The starting design was a 73-residue minibinder that laid three strands and their nearby loops across a largely helical patch of its target, the Escherichia coli repressor protein of division inhibition gene dicB.

Target sequence: MLKTDALLYFGSKTKLAQAAGIRLASLYSWKGDLVPEGRAMRLQEASGGELQYDPKVYDEYRKTKRAGRLNNENHS

Starting design: DEEKRSYFAKIKTENGYIEIFIVFDEEYKYWEVLIIDPYGDEYFYDASSLRDAFAVLRALGLDPDDLEWEIIN

Predicted complex (target, then binder):
């Protein structure tokens, strides 16, 4: 679940934070392009299914990040 | 208008960074202060103005004048 898609659906950072069950300031602390995986099911429910949690998106992100780290080590 | 923007600063410590977010809620017209310690624990404080948010930091022993503030969206 992309942050940009979630923001577009809810219309504001305040509304996105409310839908995710967090304070607005915690939203500003979110790093990377994805909604934190622990919030995605709540956002799917709050959007009536328009935003979808796909565990494979998060699994692939973690594999890509791990593979990139190993490649950097082999590069030295 | 800088006063109605959100701000970020960080402080380097022996154990990592203290991260400080001062966030303005444009819909409800109030301020939130979030402090994240080097261990990842979150501390929240409400404020009625940017000046009040800085007063919160001073009460915690953090001088806002010594921090490098970055405007965030």
């Amino acid at each position: 679940m992309l942050k940009t898609d979630a923001l577009l659906y809810f219309g504001s950072k305040t509304k996105l934070a409310q839908a995710a069950g967090i304070r607005l300031a915690s939203l500003y602390s979110w790093k990377g392009d994805l909604v934190p995986e622990g919030r995605a099911m709540r956002l799917q429910e709050a959007s009536g299914g328009e935003l979808q949690y796909d565990p494979k998106v998060y699994d692939e992100y973690r594999k890509t990040k791990r593979a990139g780290r190993l490649n950097n080590e082999n590069h030295s | 208008d800088e006063e109605k923007r959100s701000y970020f600063a960080k402080i380097k410590t022996e154990n990592g960074y203290i991260e400080i977010f001062i966030v303005f809620d444009e819909e409800y017209k109030y301020w939130e202060v979030l402090i994240i310690d080097p261990y990842g624990d979150e501390y929240f404080y409400d404020a009625s103005s940017l000046r009040d948010a800085f007063a919160v930091l001073r009460a915690l022993g953090l001088d806002p004048d010594d921090l490098e503030w970055e405007i965030i969206n």

At the center, the binder's Phe21, Val23 and Leu34 covered target Leu24, Ala25, Tyr28 and Ser29. Around them, acidic side chains met opposite charges: binder Glu32 and Asp46 paired with target Arg23, and binder Glu19 with target Lys31.

All structures and binding effects here were predicted, not measured, and could be mistaken. Each mutant was compared with its parent, the best design up to that point. Residues belong to the binder unless marked as the target's.

The first mutant, p.Glu14Lys/p.Phe21Tyr, changed a loop residue with no lasting target contact and the ring resting on target Tyr28 and Ser29. The swap left an equally good predicted binder and was not kept. Tyr21 preserved the packing and added a hydrogen bond to target Lys31, but the pair brought no evident net benefit.

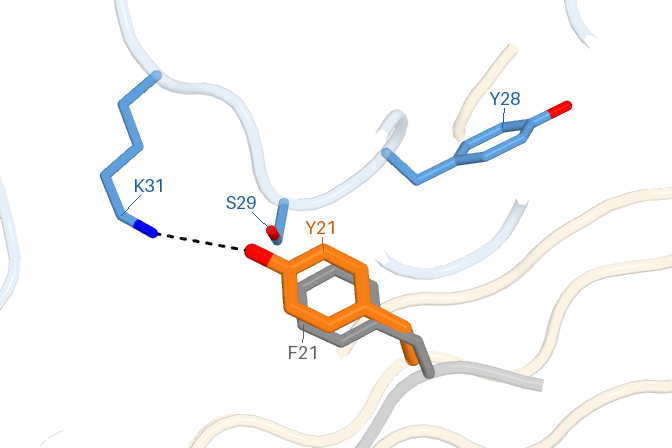
The p.Phe21Tyr site, with the old side chain in gray, the new one in orange, and target Tyr28, Ser29 and Lys31 in blue. Throughout, dashed lines are the polar contacts of just the one model drawn; a bond that most other predictions lack is treated as absent in the text.

In p.Phe21Asp/p.Phe44Thr/p.Asn73Tyr, the same ring changed along with Phe44, which lay against target Arg23, and Asn73, whose backbone hydrogen-bonded to target Lys13. Afterward, the binder was predicted to bind far more loosely. No reliable docked arrangement emerged. Burying a charge at position 21 may have been costly, though the other substitutions could have contributed.

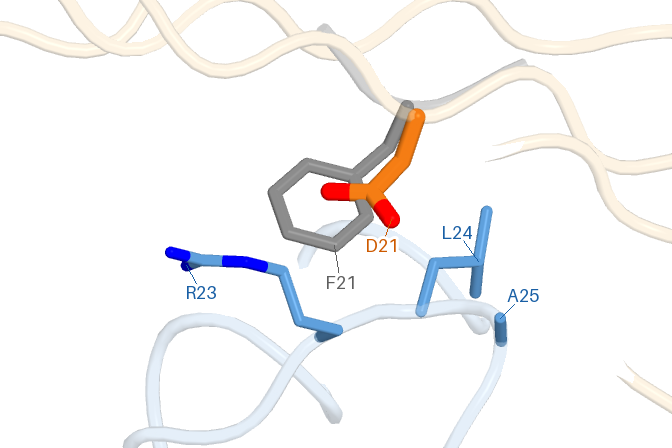
An overlay showing p.Phe21Asp with target Arg23, Leu24 and Ala25.

Next, p.Phe21Met/p.Tyr28Ser replaced the central ring and the binder's own Tyr28, which leaned on target Thr14 and hydrogen-bonded to target Gln18. The computed verdict was sharply reduced binding. The binder had no convincing placement, perhaps because losing both rings removed too much packing surface.

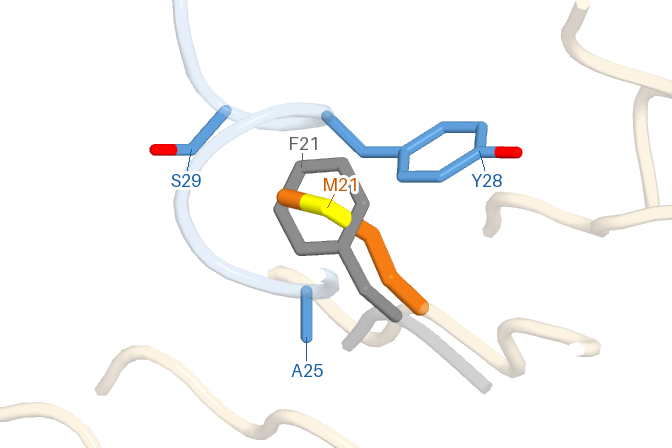
A view of p.Phe21Met with target Ala25, Tyr28 and Ser29.

Of the residues changed in p.Trp31Ser/p.Asp41Asn/p.Asn73Asp, only Asn73 had a consistent partner, target Lys13. Predicted binding held steady, and the parent stayed. Asp73 kept the hydrogen bond, plausibly because it came from the backbone. Binder Tyr28 lost its contacts without apparent net cost.

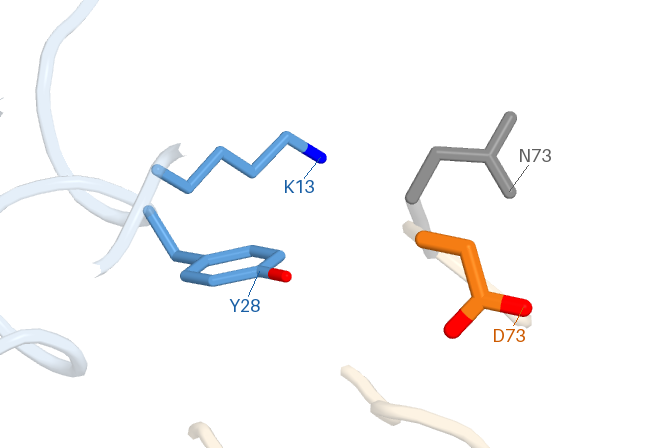
The p.Asn73Asp site with target Lys13 and Tyr28.

The mutant p.Phe21Tyr/p.Glu27His altered the central ring and a loop glutamate that hydrogen-bonded to target Ser12 and touched target Thr14. In the prediction, this rendered the binder far less potent at binding. Its position on the target became uncertain. Since Tyr21 had been tolerated earlier, suspicion fell on the histidine or the combination.

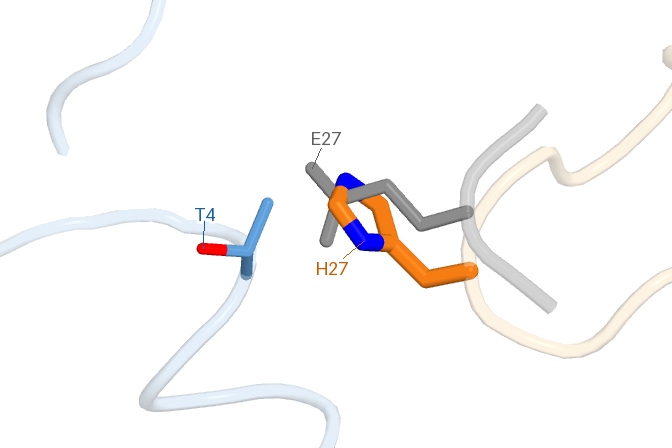
An overlay showing p.Glu27His with target Thr4.

With p.Tyr28His/p.Asp46Trp, the changes fell on the ring beside target Thr14 and Gln18 and on an acid paired with target Arg23. Once they were made, the modelled grip was slightly looser. His28 only grazed those neighbors, and Trp46 found no regular partner. The missing salt bridge or the thinner loop packing could explain the dip.

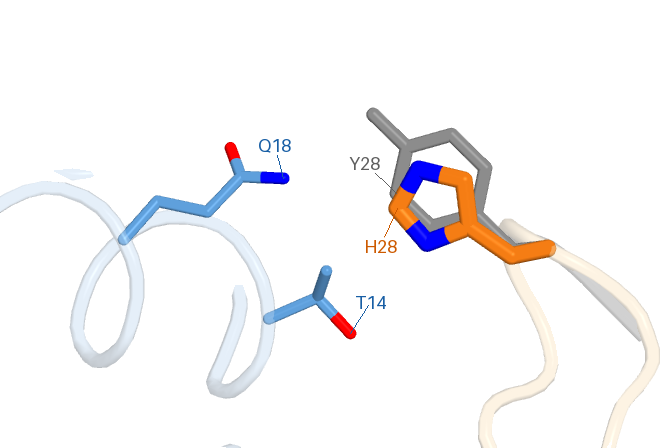
A view of p.Tyr28His with target Thr14 and Gln18.

In p.Phe21Ile/p.Phe44Gln, the rings over target Tyr28 and Arg23 were both exchanged. That left a predicted binder about as good as the parent, which was retained. Ile21 still covered target Tyr28 and Ser29, while Gln44 hydrogen-bonded to target Arg23 and Ser26, the latter losing its bond to binder Glu42. Apparently neither position strictly needed an aromatic ring.

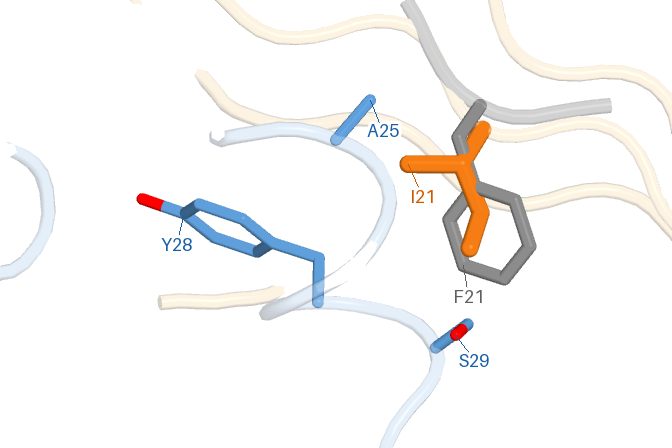
The p.Phe21Ile site with target Ala25, Tyr28 and Ser29.

The pair p.Glu19Ala/p.Glu42Tyr replaced one acid that formed a salt bridge with target Lys31 and another that hydrogen-bonded to target Ser26. After this, binding was expected to be much looser. No dependable complex was found. Removing negative charge from a face that met basic residues may have hurt, as may the tyrosine's bulk.

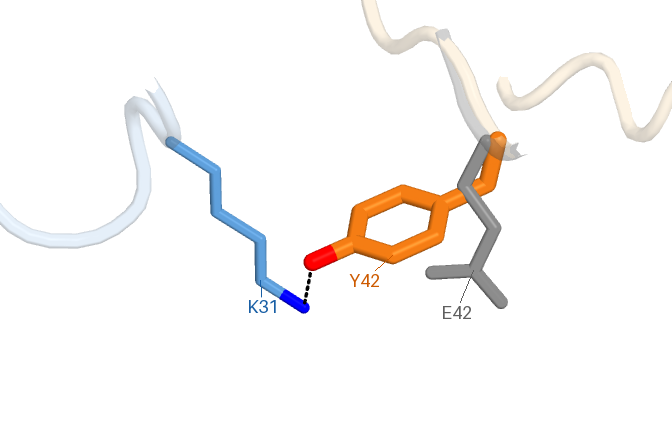
An overlay showing p.Glu42Tyr with target Lys31.

In p.Ile36Leu/p.Phe44Trp, the old isoleucine had brushed target Ser29 and the old phenylalanine had rested on target Arg23. The predicted verdict was reduced binding. Yet Trp44 kept that packing and hydrogen-bonded to target Ser26, while Leu36 remained peripheral. Ser6 did lose touch with target Tyr28, but the contacts offered no clear explanation.

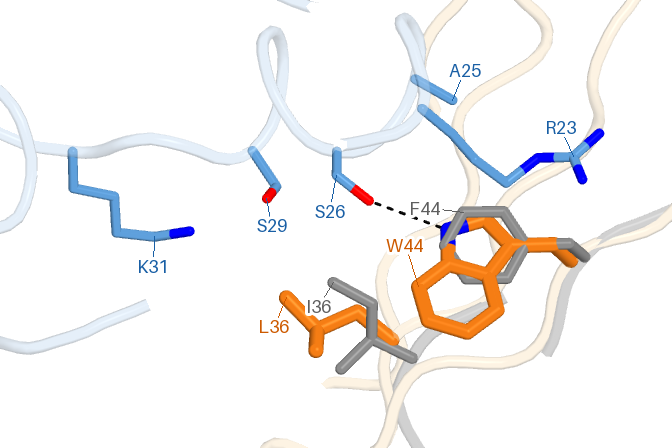
A view of p.Ile36Leu/p.Phe44Trp with target Arg23, Ala25, Ser26, Ser29 and Lys31.

Then p.Asp25Glu/p.Leu34Glu/p.Asn73Ile changed the aspartate hydrogen-bonded to target Thr14, the leucine over target Ala25, and the terminal residue by target Lys13. Computed binding was far lower. The binder could not be placed with confidence. A charge against the alanine's methyl group was one plausible cause, and a longer acid at position 25 another.

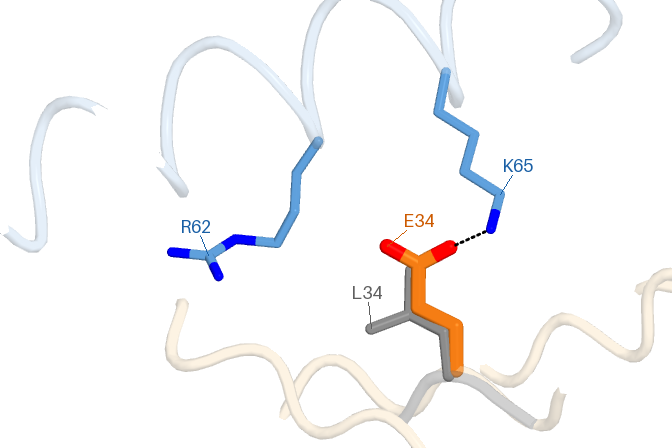
An overlay showing p.Leu34Glu with target Arg62 and Lys65.

The mutant p.Arg5Gln/p.Lys29Arg exchanged two basic residues, neither in sustained contact with the target. It rendered the binder more potent in predicted binding and became the parent. Neither new residue engaged the target, so contacts did not explain the gain. Shedding a positive charge might have suited this basic patch.

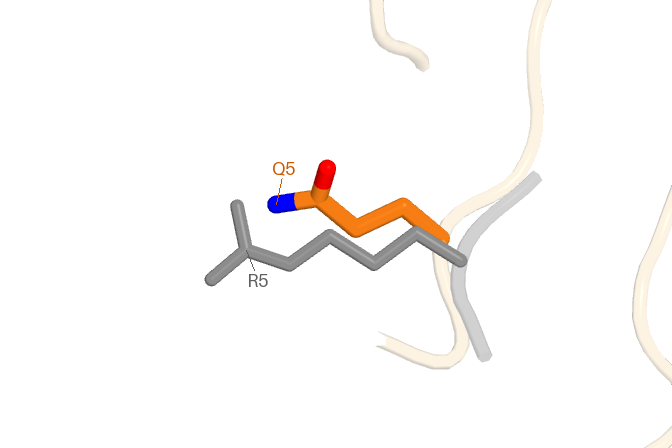
The p.Arg5Gln site, with no target residue near enough to draw.

On that parent, p.Asp52Gly/p.Asp63Asn replaced a helix aspartate and a loop aspartate, both without regular target partners. With these in place, the expected grip was about as tight as before, and they were not kept. The new residues also stayed out of the interface, probably explaining the lack of effect.

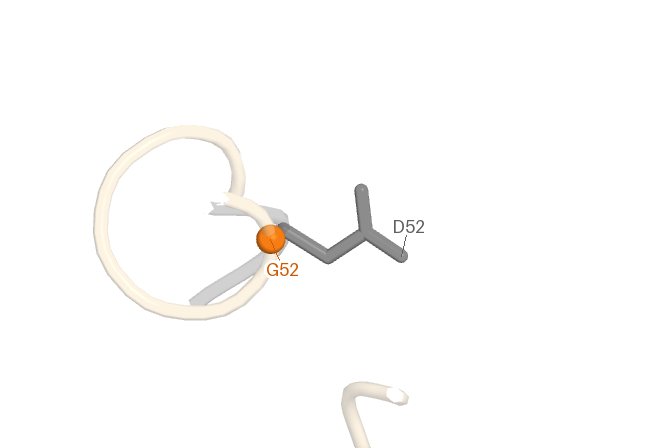
The p.Asp52Gly site, with no target residue within drawing range.

The pair p.Glu19Trp/p.Glu42Tyr revisited the acids facing target Lys31 and Ser26. Swapping it in left a far weaker predicted binder, with no well-defined seat on the target. Both mutants at these positions removed Glu19 and introduced Tyr42, so the lost salt bridge could not be separated from the added ring.

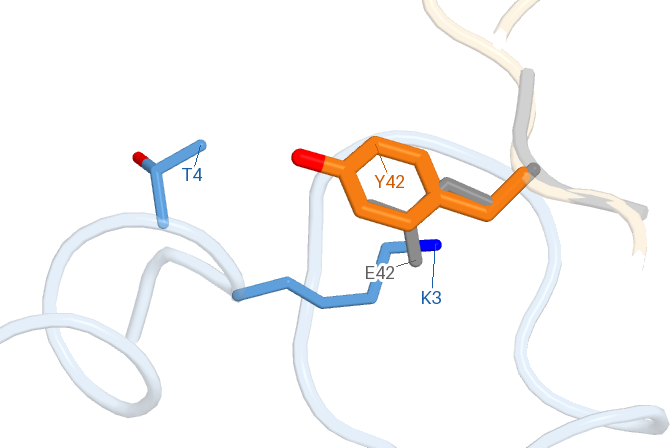
An overlay showing p.Glu42Tyr with target Lys3 and Thr4.

In p.Glu27Leu/p.Ile36Leu, leucines replaced the glutamate touching target Ser12 and Thr14 and the isoleucine skimming target Ser29. Afterward, the binder was predicted to bind as before, so the parent stood. Leu27 gave up the hydrogen bond but still rested on target Thr14, suggesting that packing could suffice there. The tolerance of Leu36 also hinted that Trp44 had caused the earlier decline.

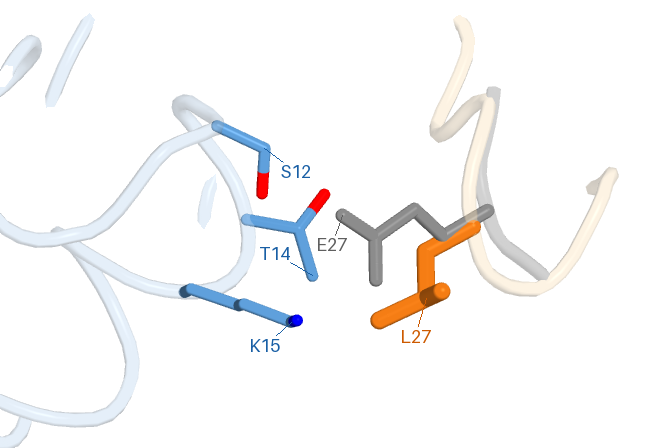
A view of p.Glu27Leu with target Ser12, Thr14 and Lys15.

Both residues changed in p.Ser6Pro/p.Phe21Tyr had lain against target Tyr28. The computed verdict was improved binding, and this mutant became the parent. Both new residues kept that packing, and the Tyr21 hydroxyl reached target Lys31, while Asn73 lost its backbone bond. Proline may have stiffened the loop against the target's ring, but neither substitution was tested alone.

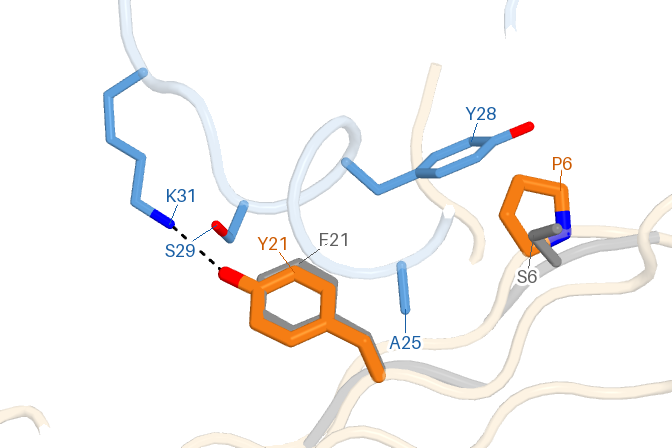
A view of p.Ser6Pro/p.Phe21Tyr with target Ala25, Tyr28, Ser29 and Lys31.

Next, p.Asp1Ser/p.Glu26Pro/p.Asp41Asn replaced three acids that lacked persistent target contacts. Once it was made, the modelled grip tightened, and all three substitutions were carried forward. Pro26 only brushed target Thr14 and the others stayed unengaged, so contacts explained little. A more rigid loop between Asp25 and Glu27 was one possible reason.

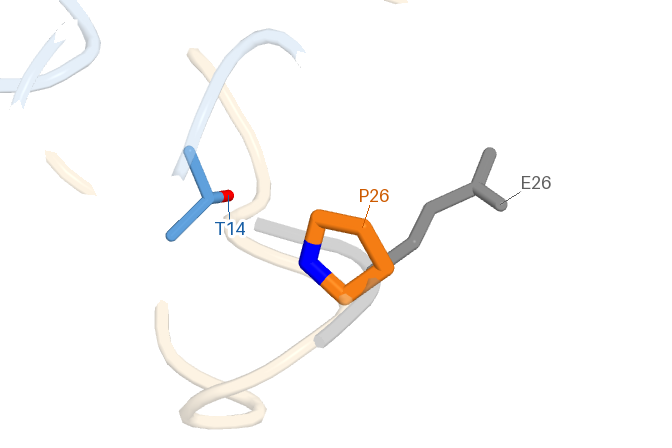
The p.Glu26Pro site with target Thr14.

In p.Asp25Tyr/p.Glu32Phe, the old aspartate had sat against target Thr14 and Leu24, and the old glutamate had linked target Arg23 with the backbone of target Leu24 and Ala25. Predicted binding was much lower. No trustworthy arrangement remained, probably because bulky rings could not reproduce the acids' close polar network.

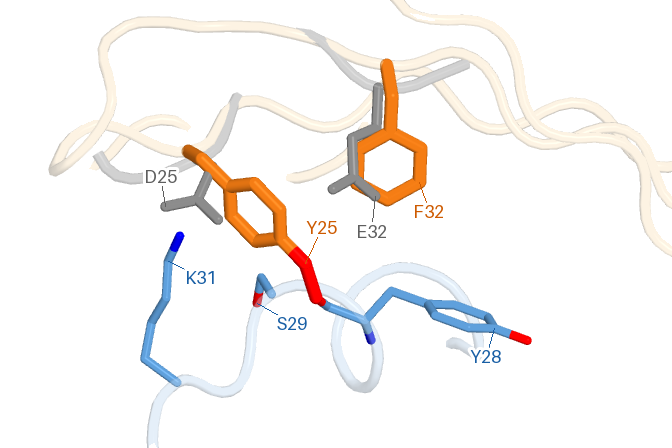
An overlay showing p.Asp25Tyr/p.Glu32Phe with target Tyr28, Ser29 and Lys31.

The mutant p.Pro6Phe/p.Asn73Gln changed the proline on target Tyr28 and the asparagine lightly touching target Lys13 and Tyr28. It rendered the binder far less potent in computed binding. Phe6 still met target Tyr28, but Ile72 no longer did, and Gln73 had no stable partner. The larger ring may have crowded out the binder's tail.

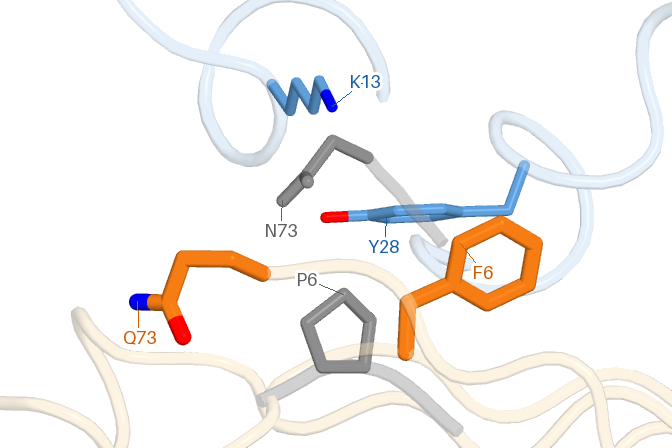
A view of p.Pro6Phe/p.Asn73Gln with target Lys13 and Tyr28.

With p.Leu34Tyr/p.Ile36His, the substitutions fell on the leucine covering target Ala25 and the isoleucine near target Ser29. Once they were made, the expected grip loosened. Tyr34 spread onto target Ser26, which lost its hydrogen bond to binder Glu42, and His36 made no lasting contact. The tyrosine may have been too large for this spot.

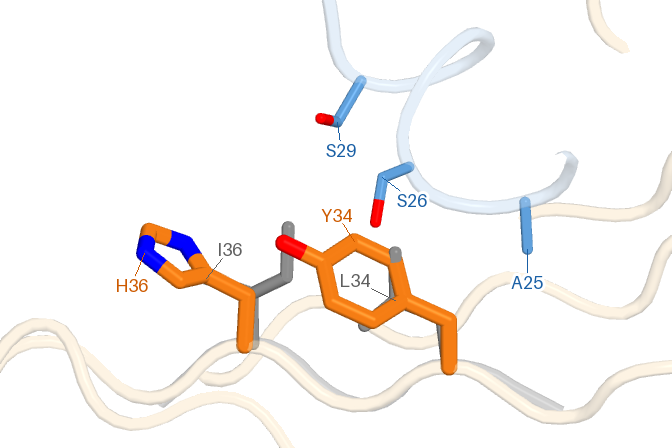
A view of p.Leu34Tyr/p.Ile36His with target Ala25, Ser26 and Ser29.

The best design overall therefore combined p.Arg5Gln/p.Lys29Arg, p.Ser6Pro/p.Phe21Tyr and p.Asp1Ser/p.Glu26Pro/p.Asp41Asn. It was predicted to bind far better than the start, with moderate confidence in the modelled interface.

Final design: SEEKQPYFAKIKTENGYIEIYIVFDPEYRYWEVLIIDPYGNEYFYDASSLRDAFAVLRALGLDPDDLEWEIIN

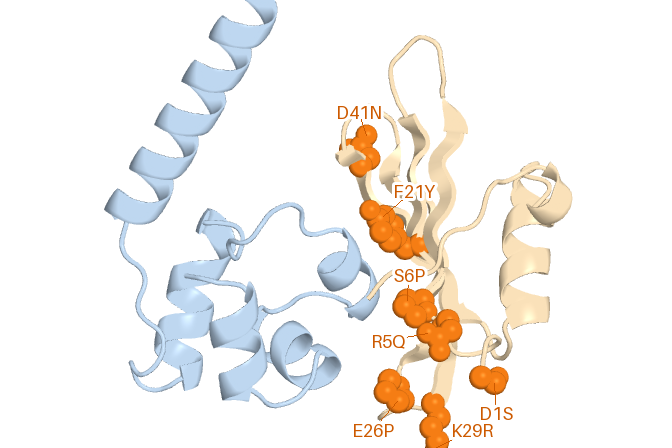
The whole final complex, with the target in pale blue, the binder in pale orange, and side chains that differ from the start as orange spheres.

For this target, the predictions favored an uncharged center, with binder positions 21, 23 and 34 covering target Leu24, Ala25, Tyr28 and Ser29. Phenylalanine, isoleucine and tyrosine could each serve at 21, with tyrosine also reaching target Lys31, while Pro6 and Ile72 flanked target Tyr28. Around that center they favored acids: Glu32 and Asp46 for target Arg23, Glu19 for target Lys31, Asp25 for target Thr14, and Glu42 for target Ser26. Position 27 accepted glutamate or leucine, and 44 phenylalanine or glutamine.

The predicted gains preserved that layout and came with loop prolines or changes outside the main contacts. Because substitutions always came in groups, individual roles remained inferences. With that caution, the predictions argued against putting charge in the center, trading the surrounding acids for aromatic rings, or adding large rings at positions 6 and 34 or a still larger one at 44.